Mutating an antibody Fv against an Actinoplanes anti-sigma factor antagonist

The target is an anti-sigma factor antagonist from Actinoplanes, or possibly one domain of it. The site is a largely helical surface, with neighbouring loops, where hydrophobic side chains lie among charged and polar ones.

Target sequence: MHGFPERVILDVGVRECGEDAVLISVAGEVDGDNCAELRSRLTGHDARHVTLDLDALTFIGSAGVRELLYCREVVEQLGGTLMISRAHENVRQILTLCGLTELLASPQYDRN

Starting antibody Fv: VH: EVQLVESGGGLVQPGGSLRLSCAASGFTLSNFYIHWVRQAPGKGLEWVARILSSTGDTRYADSVKGRFTISADTSKNTAYLQMNSLRAEDTAVYYCARIGAGRGQLLLGLAYWGQGTLVTVSS VL: DIQMTQSPSSLSASVGDRVTITCRASQDISKNLLNYLAWYQQKPGKAPKLLIYWADELQSGVPSRFSGSGSGTDFTLTISSLQPEDFATYYCQQFRNFPLTFGQGTKVEIK

The structures and outcomes described here all come from computation, with no affinity measured. Numbering is sequential along each chain and follows no antibody scheme. Antibody residues are labelled VH or VL, and unlabelled residues belong to the target.

In the starting model, VH Leu106 and VH Leu108 of CDR-H3 lie against the target helix that carries Tyr70, Glu73, Val74 and Gln77. CDR-L1 and CDR-L2 meet the same helix around Tyr70 and Glu73, while CDR-H1 and CDR-H2 reach Gln77. Each trial mutates the parent sequence, meaning the best design so far, and is judged against it.

In trial 1, VH R50W in CDR-H2 is predicted to weaken binding. The parent's arginine donates a hydrogen bond to Gln77. With tryptophan, the antibody cannot be placed reliably on the target, so its new contacts are unknown. A rigid indole probably cannot reproduce the reach and geometry of arginine, and VH Arg50 stays.

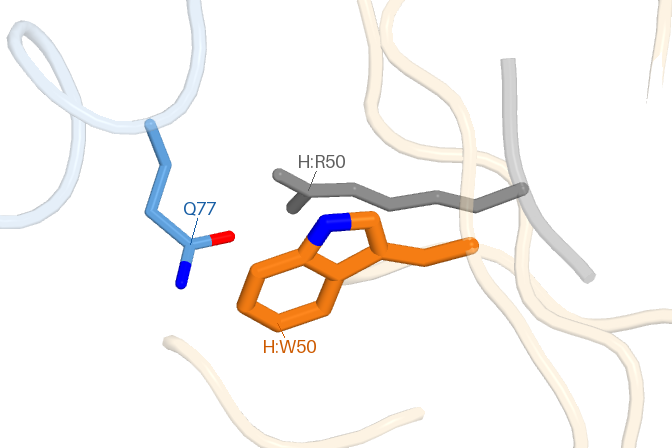
VH R50W beside Gln77, with the old side chain in gray, the new one in orange and the target in blue. Throughout, dashed lines are the polar contacts of just the one model drawn; the discussion ignores those that don't recur across predictions.

Trial 2 swaps VH I99L and VL Y36E into the parent sequence, and the pair greatly impairs predicted binding. VH Ile99 in CDR-H3 only grazes Leu78, whereas VL Tyr36 in CDR-L1 both rests against Glu73 and hydrogen bonds to it. The variant yields no dependable complex. Glutamate would put a negative charge beside Glu73, a plausible cause, although the effects of the two mutations cannot be separated. Neither is kept.

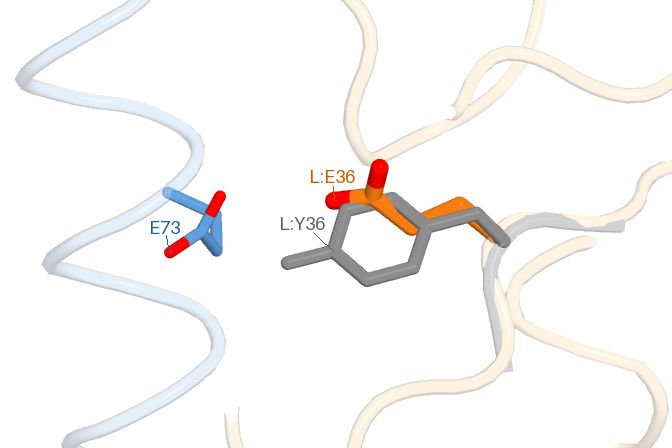
VL Y36E near Glu73, with the variant superimposed on the parent's pose.

In the VL Y36W variant of trial 3, the modelled interaction with the target is much weaker. The tyrosine's hydroxyl, a partner for Glu73, is gone, and the new binding arrangement is uncertain. Because this mutation comes alone, it suggests that an aromatic ring is not enough here: ring size and the position of the hydrogen bond donor probably matter too. The parent is unchanged.

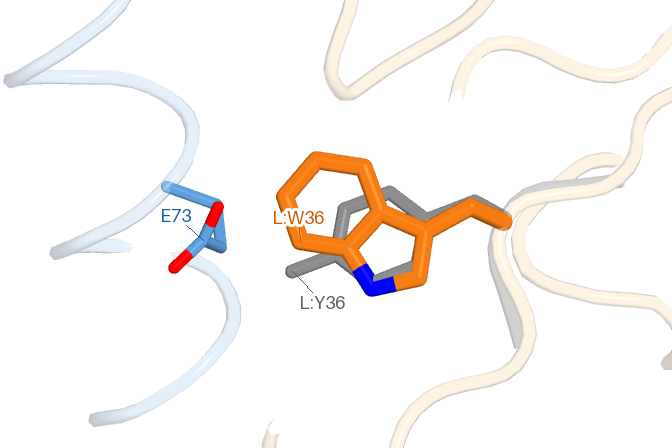
VL Y36W near Glu73, with the variant overlaid on the parent's pose.

In trial 4, VH S54V together with VL Y36R sharply reduces predicted binding. VH Ser54 in CDR-H2 has only marginal contact with Arg48 in the parent, while VL Tyr36 holds Glu73. Arginine could in principle form a salt bridge with that glutamate, but no trustworthy model emerges to support the idea. Either mutation may contribute to the loss, and both are dropped.

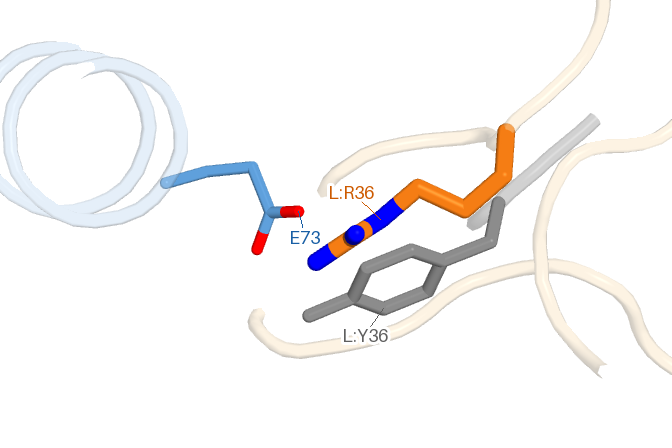
VL Y36R shown with Glu73 of the target.

In trial 5, VH Y33A in CDR-H1 improves predicted binding. The tyrosine lies against Gln77, whereas the alanine merely brushes Leu78. These contacts alone do not explain the gain. One possibility is that removing a bulky ring lets the surrounding loops settle better around the end of the helix. VH Y33A enters the parent sequence.

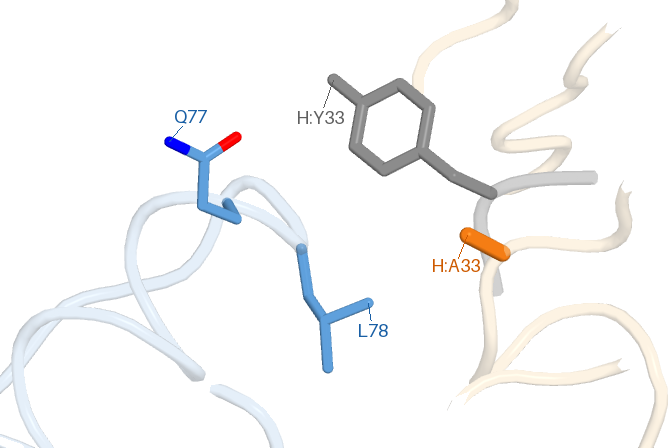
VH Y33A shown with Gln77 and Leu78.

Introduced into this new parent in trial 6, VH L106G is expected to impair binding. The CDR-H3 leucine nestles among Arg39, Leu42, Thr43, Tyr70 and Cys71, and glycine keeps no consistent contact with the target. The backbone hydrogen bond from VH Gly104 to Thr43 also disappears. VH Leu107 now meets Tyr70, and VL Lys31 approaches the similarly charged Arg72. The rearrangement apparently cannot replace a hydrophobic side chain that spans two helices, so VH Leu106 is retained.

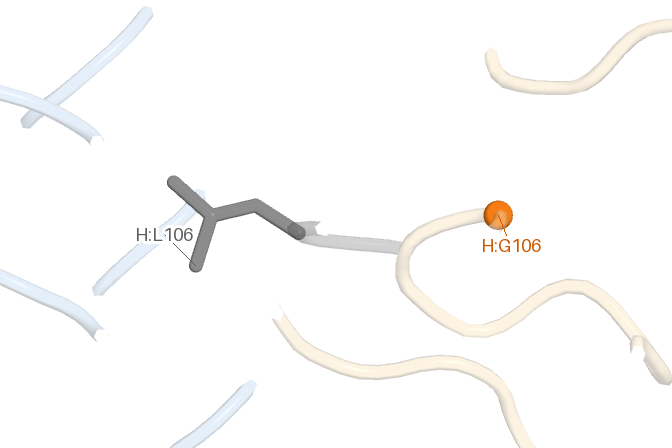
VH L106G, with the parent antibody superimposed on the variant's pose.

In the VL Y53Q variant of trial 7, the computed interaction is weakened. Although it is a framework residue, this tyrosine hydrogen bonds to Arg39, while the glutamine finds no lasting partner on the target. Glutamine can form hydrogen bonds, but it is shorter and more flexible, and probably fails to hold its polar end in the same place. The tyrosine stays.

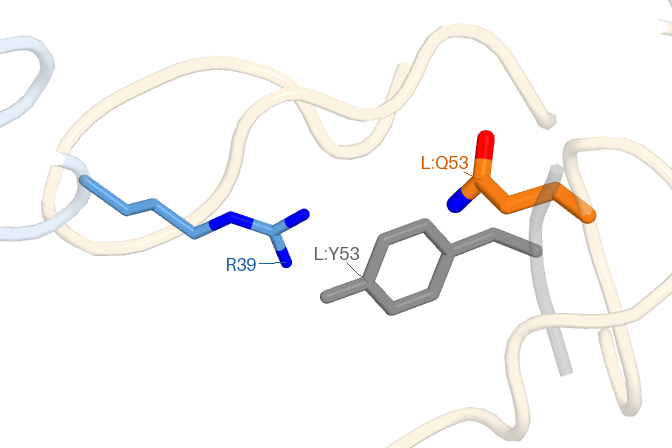
VL Y53Q shown with Arg39.

In trial 8, VH L108H in CDR-H3 greatly reduces predicted binding. The leucine sits against Val74 and Gln77, and the histidine variant has no well-defined position on the target. A flat, polar imidazole is likely a poor substitute for an aliphatic side chain next to valine. The mutation is discarded.

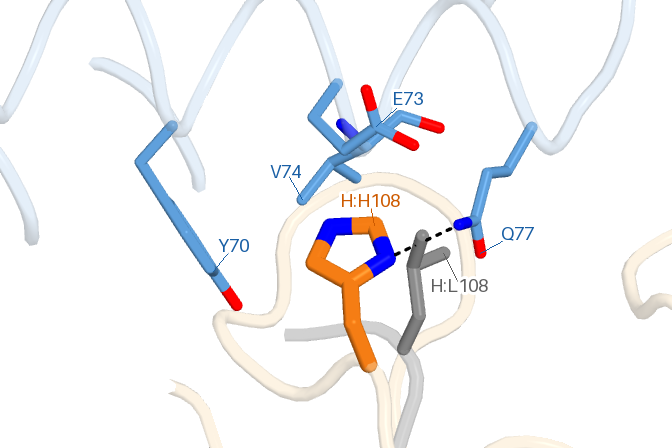
VH L108H among Tyr70, Glu73, Val74 and Gln77.

In trial 9, VH F32W in CDR-H1 has essentially no effect on predicted binding. Phenylalanine makes glancing contact with Asp46 and Leu78, and the larger tryptophan leans more fully on Leu78. Closer contact at a single position evidently need not improve the interface as a whole, and the parent keeps VH Phe32.

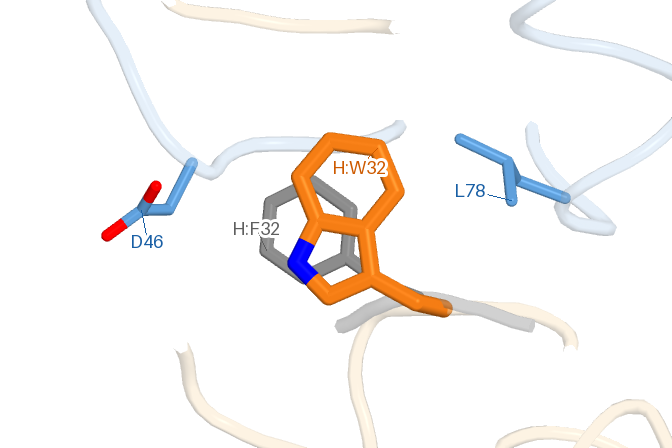
VH F32W shown with Asp46 and Leu78.

Trial 10 places VH S30K and VH L107G in the parent sequence, and together they boost modelled binding. VH position 30 in CDR-H1 has no persistent target contact as either serine or lysine. VH position 107 in CDR-H3 only skims Val74, both before and after. The visible gain is nearby, where VH Ala101 comes to rest on Val74. Glycine may let the loop adjust, and lysine may complement the target's overall negative charge, but neither can be credited separately. Both are carried forward.

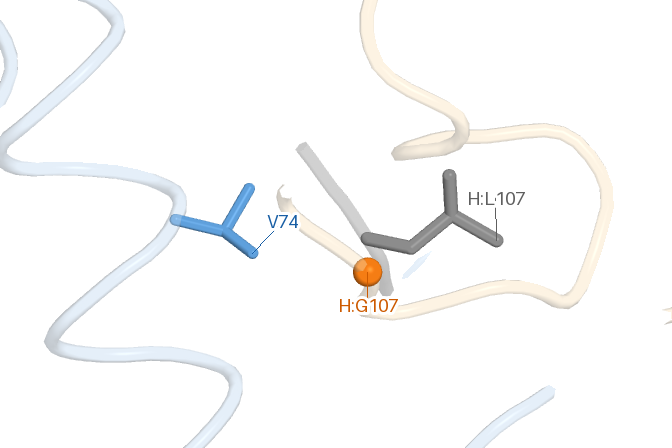
VH L107G shown with Val74.

In trial 11, the variant with VL L34W and VL D56Y has a far weaker predicted interaction. VL Leu34 in CDR-L1 fits against Leu69, Tyr70 and Glu73. VL Asp56 in CDR-L2, which forms a salt bridge with Arg66 in the starting model, has only faint contact with Arg66 and Tyr70 in the current parent. The variant's placement is unreliable. Two larger aromatic residues may crowd the helix, though the share of each is unknown, and neither is adopted.

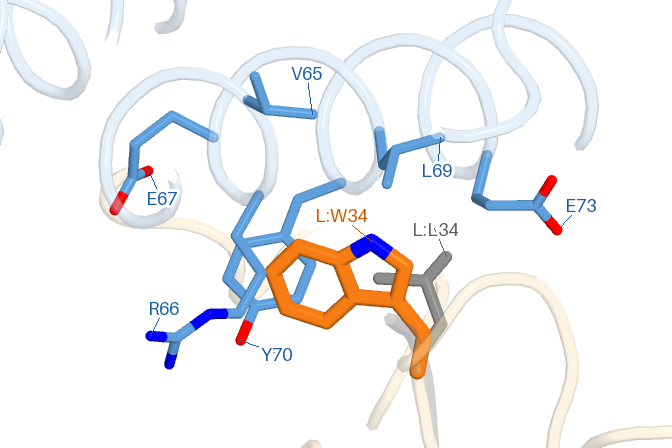
VL L34W with target residues including Leu69, Tyr70 and Glu73, the variant overlaid on the parent's pose.

In trial 12, VH L108P reduces computed binding. The leucine now covers Glu73, Val74 and Gln77, of which proline retains only Gln77. A new hydrogen bond between the backbones of VH Arg103 and Thr43 does not appear to compensate. Taken with the histidine result, this suggests that the position needs both the hydrophobic character and the reach of leucine, which remains in the parent.

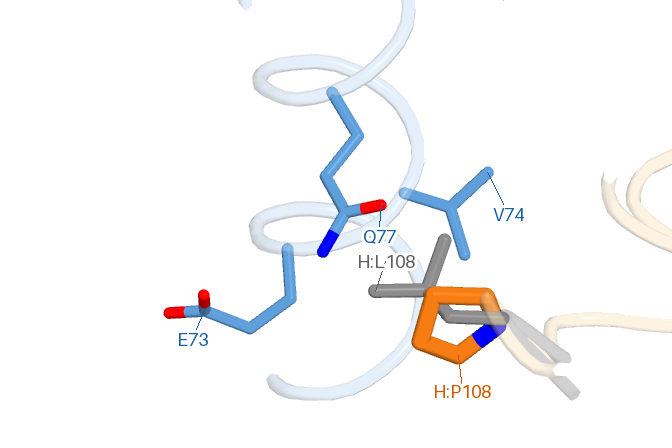
VH L108P shown with Glu73, Val74 and Gln77.

In trial 13, VH L52I in CDR-H2 is predicted to improve binding. Isoleucine preserves the leucine's contacts with Gln77 and Leu78 and extends them to Gly79. Branching closer to the backbone may suit the surface where the helix turns into a loop. The gain comes even though VH Ser54 loses a hydrogen bond to the Leu78 backbone and VH Ala101 loses its packing against Val74. VH L52I joins the parent sequence.

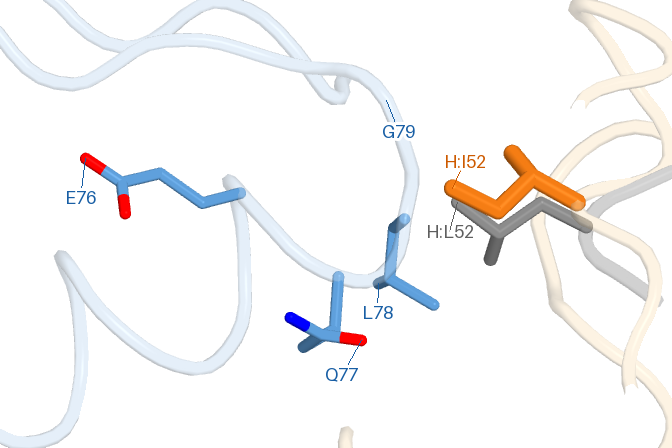
VH L52I shown with Glu76, Gln77, Leu78 and Gly79.

Swapped into that parent in trial 14, VL Y36K impairs predicted binding. Lysine still lies against Glu73 and replaces the tyrosine's hydrogen bond with a salt bridge. VL Lys31 also gains contact and a salt bridge with Glu73, and VH Ala101 returns to Val74. However, packing is lost between VL Leu34 and Glu73 and between VH Phe32 and Leu78. The added charge pairs seem to be worth less than the fit that tyrosine supports, so the mutation is not kept.

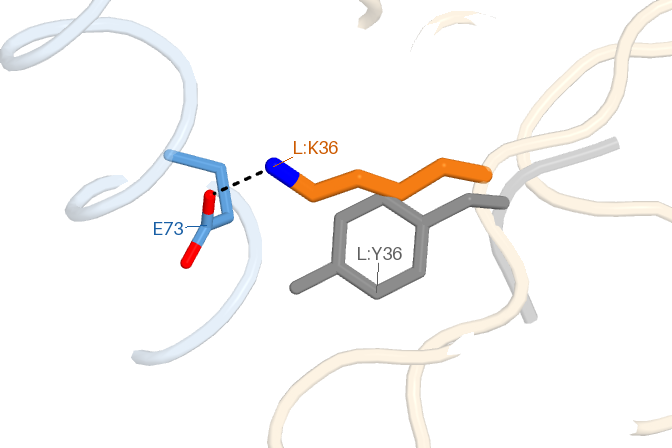
VL Y36K shown with Glu73.

The best design overall is the one from trial 13, carrying VH S30K, Y33A, L52I and L107G with an unchanged VL. It is predicted to bind far better than the starting Fv, and its interface is modelled with confidence.

Final sequence: VH: EVQLVESGGGLVQPGGSLRLSCAASGFTLKNFAIHWVRQAPGKGLEWVARIISSTGDTRYADSVKGRFTISADTSKNTAYLQMNSLRAEDTAVYYCARIGAGRGQLGLGLAYWGQGTLVTVSS VL: DIQMTQSPSSLSASVGDRVTITCRASQDISKNLLNYLAWYQQKPGKAPKLLIYWADELQSGVPSRFSGSGSGTDFTLTISSLQPEDFATYYCQQFRNFPLTFGQGTKVEIK

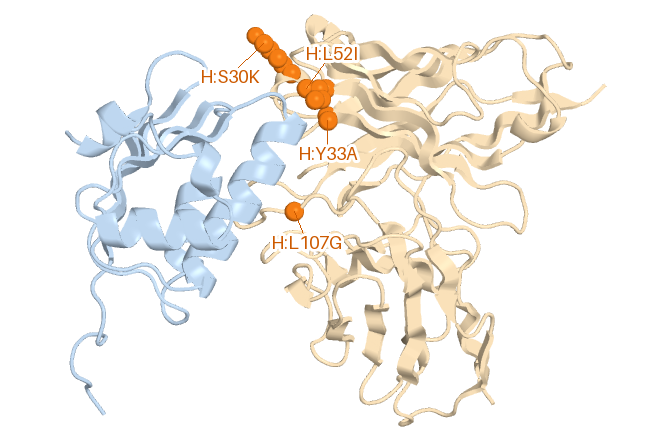
The whole final complex, with the target in pale blue, the antibody in pale orange and the side chains that differ from the start as orange spheres.

Against this target, the predictions favor an aliphatic centre: VH Leu106 between the helices bearing Leu42 and Tyr70, VH Leu108 over Val74 and Gln77, and VH Ile52 along Gln77 to Gly79. Around it they favor well-placed hydrogen bonds, from VL Tyr36 to Glu73, VL Tyr53 to Arg39 and VH Arg50 to Gln77. In the model, VL Leu34 and VL Trp54 also cover Tyr70, and VL Glu57 pairs with Arg39, although no trial isolates their contributions. A small side chain is preferred at VH position 33, and VH Lys30 and VH Gly107 are favored as a pair.

The predictions argue against shortening the two central leucines, making VH position 108 polar, or enlarging VL positions 34 and 56 together. They also disfavor trading the hydrogen bonding residues for others that merely seem chemically suitable, most clearly at VL position 36, where every variant with a larger ring or a charge is expected to bind more weakly than its tyrosine parent.